A binder at this site has to grip a largely helical surface where small apolar and hydroxyl-bearing side chains are flanked by charged ones. It must cover the apolar groups without stripping water from charges that it cannot pair. The target is an HPF/RaiA family ribosome-associated protein from a Candidatus Woesearchaeota archaeon, possibly a single domain of it, and the binder is a 119-residue nanobody. All structures and binding effects described here are computed, and none is measured.

Target sequence: MDTIQYVGTDKLSADELTVAKAVCSSYYGKLEREVKKITQLIVHIKPQSKGGNRKRYQVIARLHTPRKIFESDVLEWDLSKAVHTALEDIKKEIQHRCHTDGNKC

Starting nanobody: EVQLVESGGGLVQPGGSLRLSCAASGFSIKDYHFSWVRQAPGKGLEWVSYIDLDGDTTNYADSVKGRFTISRDNSKNTLYLQMNSLRAEDTASYYCARIELYGPPRVVWGQGTLVTVSS

Modelled complex:
Amino acid sequence: MDTIQYVGTDKLSADELTVAKAVCSSYYGKLEREVKKITQLIVHIKPQSKGGNRKRYQVIARLHTPRKIFESDVLEWDLSKAVHTALEDIKKEIQHRCHTDGNKC
Amino acid sequence: EVQLVESGGGLVQPGGSLRLSCAASGFSIKDYHFSWVRQAPGKGLEWVSYIDLDGDTTNYADSVKGRFTISRDNSKNTLYLQMNSLRAEDTASYYCARIELYGPPRVVWGQGTLVTVSS
Repeated sequence: MDTIQYVGTDKLSADELTVAKAVCSSYYGKLEREVKKITQLIVHIKPQSKGGNRKRYQVIARLHTPRKIFESDVLEWDLSKAVHTALEDIKKEIQHRCHTDGNKC
Repeated sequence: EVQLVESGGGLVQPGGSLRLSCAASGFSIKDYHFSWVRQAPGKGLEWVSYIDLDGDTTNYADSVKGRFTISRDNSKNTLYLQMNSLRAEDTASYYCARIELYGPPRVVWGQGTLVTVSS
């Protein structure tokens, strides 16, 4: 089982999937620095066709640690932005909930 | 013309090593992120590795961690994948991919180089 698991990606083009994985790979180290251990990161990507050639992406990210689970849910028209924002929202939640007064999950 | 050309593939025994190269032309690699992606016969694409603009950040699929190393030489406009301790499940066509992390998902793909791991 991979540490980063991608769900719902069968509806993505090869370019979309490759970019989504690159964004996650680029960001993963920033998440690792915020917690003691990541047991799994699950990234669920839901593309939604909205008529014409417009496409919207819902990205649900879930970070599992031994102590806590962090989740984000983002809806954006740009896939790269959706993935990045989902991961950044998790990082901000960790910083807010876990790093107060020197605590680190 | 923007082009990526992979080389260095071939037949190798299990436990062996290969070094793949990806030579870029028509643009400077210094401005782009890259991944290696592979496709086993009859299978879908499997992401292998990622490298940022200057090589400070790299990442790998769990299946290749500790065995594969991505690198770049911006002065030679070339990406590399060092593959050690090769296994039969590493048999695939290997592609380098030029990536932009922001904006529309646009990827420039190389032609691929075949790696066969077989006794």

Numbering runs sequentially along each chain, without an antibody scheme. In the starting model, nanobody CDR3, CDR2 and framework residues lie along the target helix spanning Ala14 to Ser26, and framework Asp62 reaches the target's N-terminus. Each mutant is built on the best design so far, called the template, and compared with it. All mutations are in the nanobody.

The first mutant combines Thr58 to Ile in CDR2 with Leu101 to Pro and Pro105 to Ala in CDR3. Thr58 has no steady contact, Leu101 rests on target Ala22 and Val23 and hydrogen-bonds through its backbone to target Ser80, and Pro105 covers target Glu16 and Val19. Predicted affinity is sharply down, with no reliable binding mode. Proline at 101 lacks a backbone NH and alanine at 105 is more flexible, so the loop may be reshaped, but no mutation is isolated.

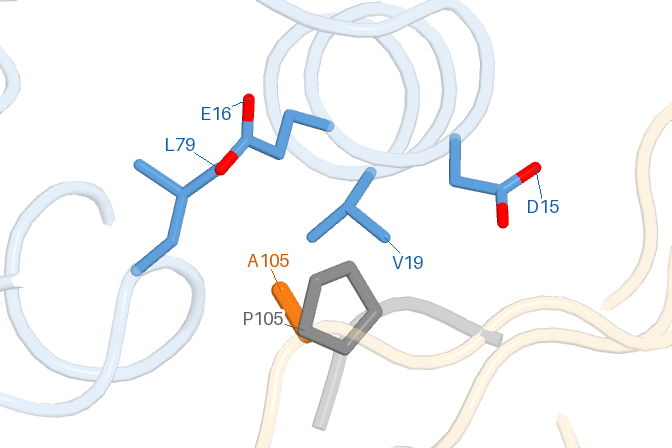
Pro105 to Ala near target Asp15, Glu16, Val19 and Leu79, with the old side chain gray, the new one orange and target residues blue. The close-ups each come from a single predicted structure, whose polar contacts are dashed; the discussion ignores those that don't recur across predictions.

The next mutant carries Ser35 to Val in CDR1 with Gly103 to Pro and Val107 to Leu in CDR3. Ser35 makes no lasting contact, and Gly103 grazes target Asp78 and Ser80. Val107 sits against target Asp15 and Thr18, with a backbone hydrogen bond to Asp15. The mutant is predicted to underperform the template by a wide margin and cannot be placed with confidence. A stiffened loop or crowding at 107 could each be responsible.

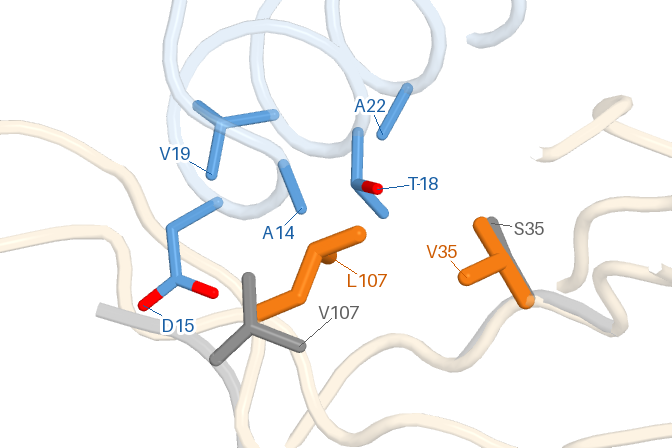
Val107 to Leu and Ser35 to Val, overlaid on the template's pose, with target Asp15, Thr18 and Val19.

Tyr50 to Glu replaces a CDR2 ring that lies across target Ala22, Ser25 and Ser26. The modelled grip is far looser than before, and no dependable complex emerges. Glutamate probably gives up the ring's broad contact while placing a charge against residues that cannot neutralize it.

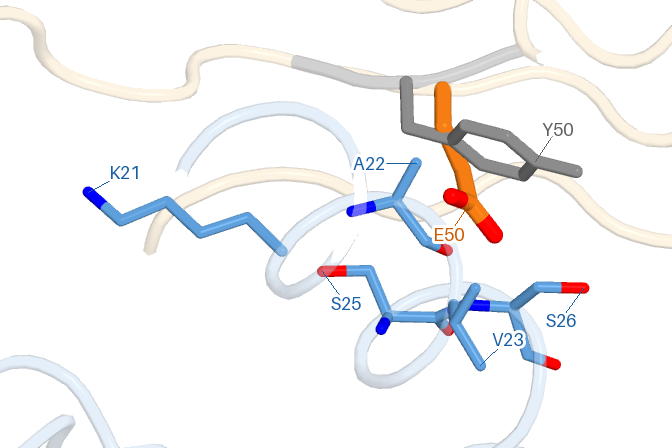
Tyr50 to Glu beside target Ala22, Ser25 and Ser26.

Tyr50 to Glu is then combined with Ser35 to Asn and Pro105 to Met, altering the ring over target Ala22, a residue without steady contact, and the proline on target Glu16 and Val19. The set is predicted to be strongly affinity-reducing, and its placement is uncertain. Glu50 alone has a similar effect, so little can be learned about the other two mutations.

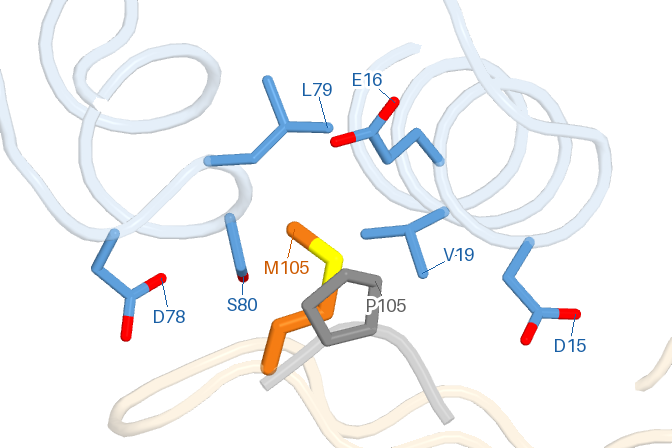
Pro105 to Met among target Glu16, Val19 and Leu79.

Tyr102 to Asn changes a CDR3 residue that only brushes target Ser80 and His84. Predicted affinity is up, and the mutant becomes the template. Asn102 keeps just a faint contact with Ser80, so the contacts do not explain the gain. A small polar side chain may suit this peripheral position better than a little-used ring.

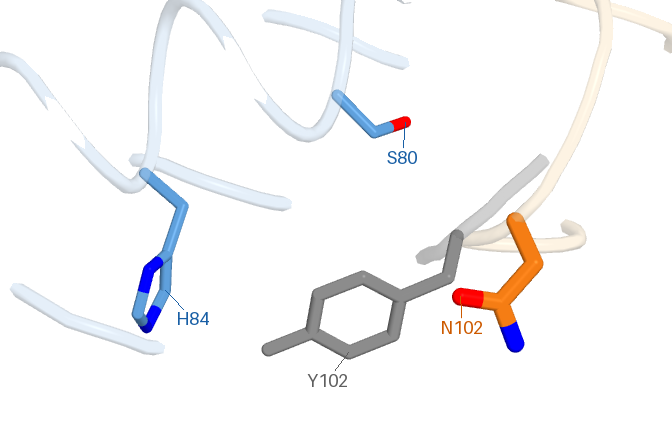
Tyr102 to Asn near target Ser80 and His84.

Glu100 to Arg reverses a CDR3 charge in marginal contact with target Val19 and Ser80. The mutant outperforms the template in the prediction and replaces it. Arg100 only skims Val19 and forms no salt bridge. One possible reason is longer-range electrostatics, since the site includes the acidic target residues Asp15, Glu16 and Asp78.

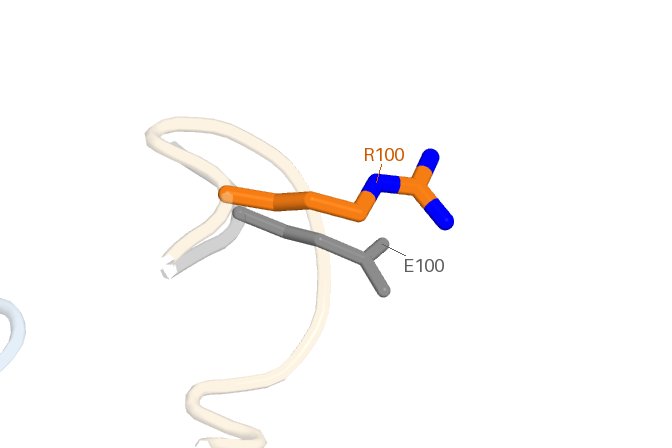
Glu100 to Arg, with no target residue close enough to be drawn.

Tyr50 to Asp, Ile99 to Leu and Val107 to Ala are made together. Tyr50 covers target Ala22, Ser25 and Ser26, Ile99 in CDR3 lies on target Thr18, Val19 and Ala22, and Val107 meets target Asp15 and Thr18. The computed hold on the target is much weaker, with no credible docking. Aspartate likely shares the drawbacks of glutamate at 50, although the two aliphatic changes may contribute.

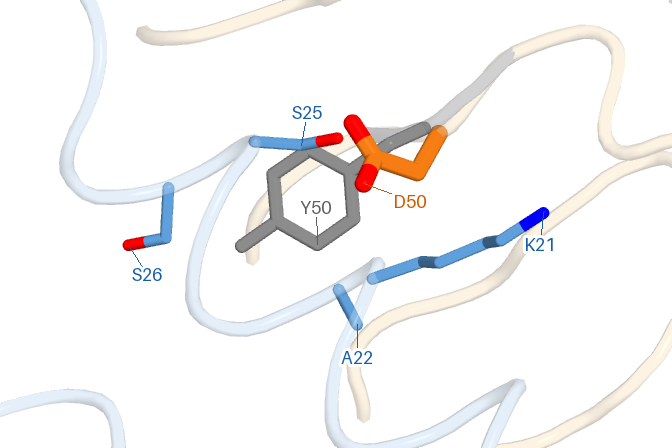
Tyr50 to Asp, overlaid on the template's pose, with target Lys21, Ala22, Ser25 and Ser26.

Pro105 to Val opens the ring that rests on target Glu16 and Val19. The mutation is classed as affinity-reducing in the prediction and is not kept. Val105 retains both neighbors and also reaches target Asp15 and Leu79, but nanobody Val107 loses its backbone hydrogen bond to Asp15 and its contact with target Thr18. Proline probably holds the loop in a shape that seats Val107, so added local contact comes at a cost farther along the chain.

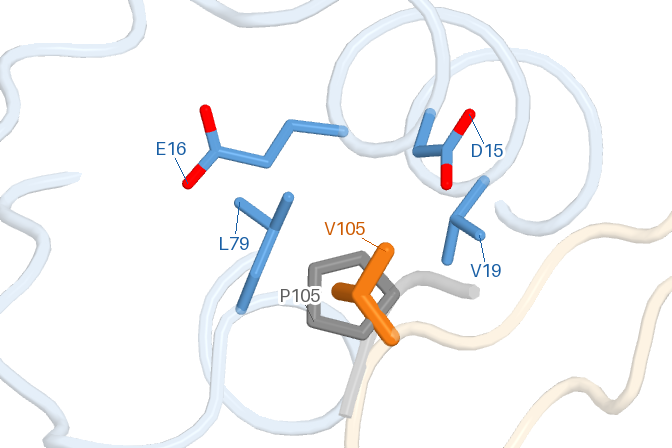
Pro105 to Val with target Asp15, Glu16, Val19 and Leu79.

Another mutant joins Asn59 to Ser in CDR2 with Leu101 to Phe and Asn102 to Arg. In the template, Asn59 leans on target Ser25, Leu101 contacts target Ala22 and Val23, and Asn102 grazes target Ser80. Predicted affinity rises, and all three mutations pass into the new template. Phe101 keeps the leucine's contacts and extends to target Ser26. Ser59 largely withdraws from Ser25, which nanobody framework Trp47 now touches, and Arg102 lightly meets target Asp78 and Ser80. Wider coverage of the helix and a positive charge near Asp78 are both plausible benefits, but their shares cannot be separated.

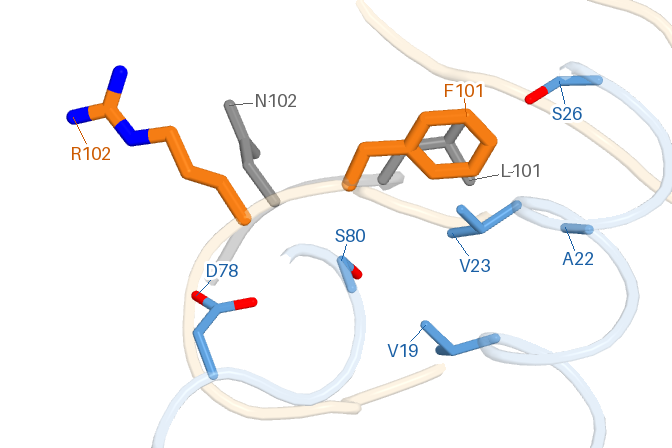
Leu101 to Phe and Asn102 to Arg with target Ala22, Val23, Ser26, Asp78 and Ser80.

Val107 to His alters the residue that sits on target Asp15 and Thr18 and hydrogen-bonds to Asp15 through its backbone. The mutant is predicted to fall far short of the template, and no trustworthy complex is obtained. The larger, polar imidazole may not fit where compact valine lets the backbone approach Asp15.

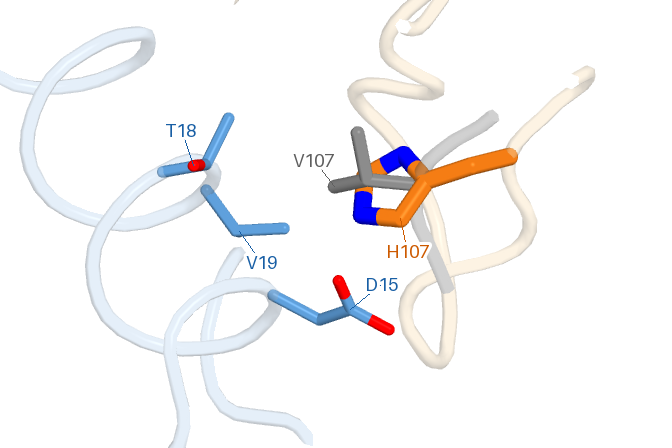
Val107 to His beside target Asp15, Thr18 and Val19.

Tyr50 to Ile, Phe101 to Trp and Val107 to Leu come next. The old rings both touch target Ala22 and Ser26, and Val107 contacts target Asp15 and Thr18. The expected grip is far looser, and the binding mode is unresolved. All three replacements are hydrophobic, which suggests that shape matters as well as apolar character, though the fault cannot be assigned to one position.

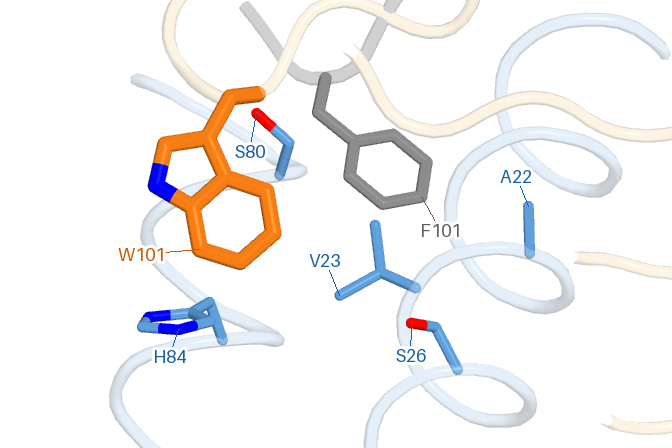
Phe101 to Trp near target Ala22, Val23, Ser26 and His84.

Ser59 to Arg, Ile99 to Leu and Val107 to Pro change a faint contact with target Ser25, the cover over target Thr18, Val19 and Ala22, and the link to target Asp15. The computed effect is strongly affinity-reducing, with no well-defined complex. Proline cannot donate a backbone hydrogen bond to Asp15, a likely liability, but the other mutations may also matter.

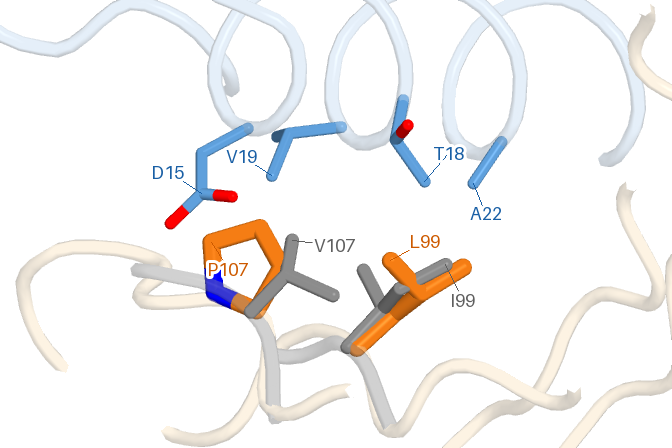
Val107 to Pro and Ile99 to Leu, overlaid on the template's pose, with target Asp15, Thr18, Val19 and Ala22.

Ile99 to Asn acts alone on the side chain lying over target Thr18, Val19 and Ala22. Predicted affinity drops steeply, and the model finds no reliable placement. These target residues present methyl groups, which probably suit a branched hydrocarbon and offer little to an amide that must shed water.

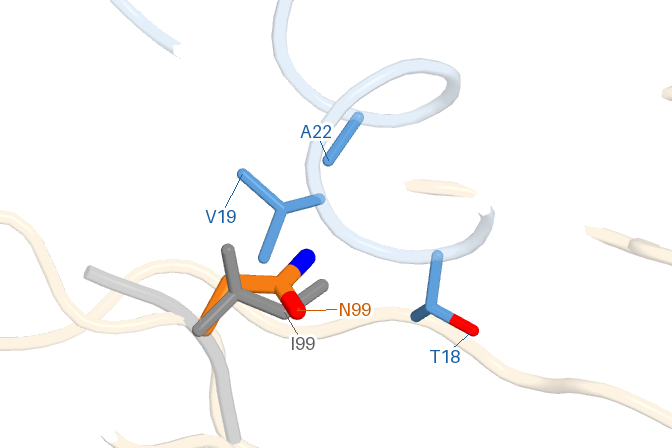
Ile99 to Asn, overlaid on the template's pose, with target Thr18, Val19 and Ala22.

Tyr50 to Trp enlarges the ring on target Ala22, Ser25 and Ser26. The mutant is predicted to perform far below the template. Trp50 keeps those contacts and adds a hydrogen bond to the Ala22 backbone. However, nanobody Trp47 loses target Ser25, and nanobody Asp62 loses its hydrogen bonds to target Thr3. The indole may push the neighboring framework away, suggesting that position 50 needs tyrosine's dimensions as well as a neutral ring.

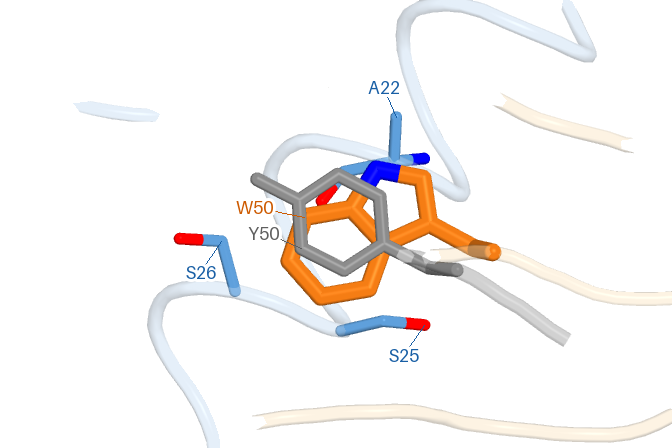
Tyr50 to Trp against target Ala22, Ser25 and Ser26.

Gly103 to Ser adds a side chain where the template's backbone hydrogen-bonds to target Asp78. The modelled grip is about as tight as before, and the template is retained. Ser103 rests against Asp78 in place of that bond, while nanobody Trp47 leaves target Ser25, contacts target Leu17 and Thr18, and hydrogen-bonds to Thr18. The gains and losses appear to cancel.

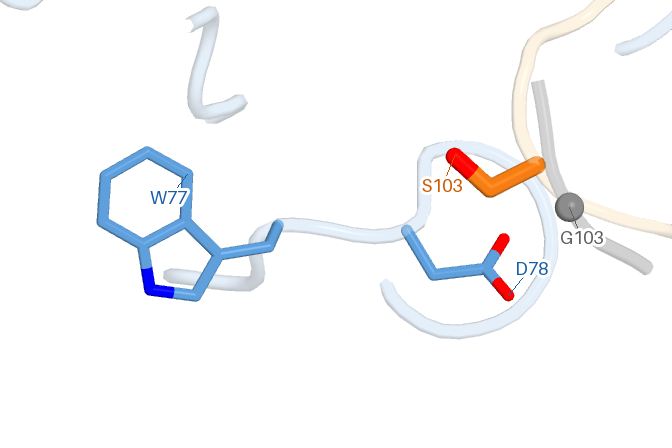
Gly103 to Ser beside target Trp77 and Asp78.

Tyr50 to Arg is combined with Pro105 to Ala and Arg106 to Val. Tyr50 spans target Ala22, Ser25 and Ser26, Pro105 now touches target Glu16, Val19 and Leu79, and Arg106 in CDR3 brushes target Asp15. The combination is predicted to reduce affinity greatly and gives no dependable binding mode. Losing the ring at 50 and the proline at 105 would be consistent with the single mutants, while the role of Val106 remains unknown.

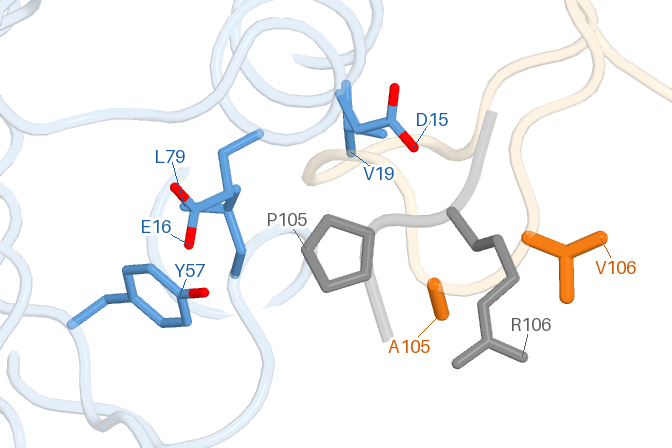
Pro105 to Ala and Arg106 to Val, overlaid on the template's pose, with target Asp15, Glu16, Val19 and Leu79.

The best design differs from the start by Asn59 to Ser, Glu100 to Arg, Leu101 to Phe and Tyr102 to Arg, the last by way of Asn. It is predicted to bind far better than the starting nanobody, and its interface is modelled with confidence.

Final nanobody: EVQLVESGGGLVQPGGSLRLSCAASGFSIKDYHFSWVRQAPGKGLEWVSYIDLDGDTTSYADSVKGRFTISRDNSKNTLYLQMNSLRAEDTASYYCARIRFRGPPRVVWGQGTLVTVSS

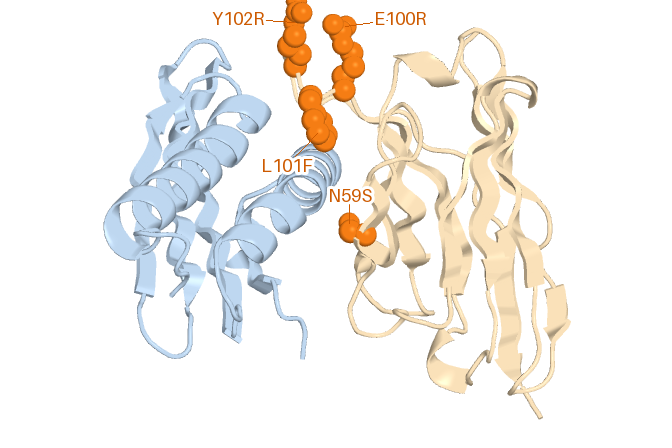
The whole final complex, with the target pale blue, the nanobody pale orange and the side chains that differ from the start as orange spheres.

The predictions favor a binder that covers the target helix with closely fitted, uncharged side chains. These are tyrosine at 50 over target Ala22, Ser25 and Ser26, isoleucine at 99 over target Thr18, Val19 and Ala22, proline at 105 over target Glu16, Val19 and Leu79, and compact valine at 107 with its backbone bonded to target Asp15. Phenylalanine at 101 extends this surface, although its support comes only from a combined mutant. Nanobody framework Trp47, Asp62 and Trp109 add contacts with target Lys21, Thr3 and Asp15, respectively, but their replacement is untested.

At the rim, the predictions favor arginine over glutamate at 100, asparagine or, in combination, arginine at 102, and either glycine or serine at 103. They disfavor an acid or a larger ring at 50, a polar amide at 99, a bulky polar ring at 107 and loss of the proline at 105. They also weigh against mutations that gain a local contact while displacing the hydrogen bonds to target Asp15 or Thr3.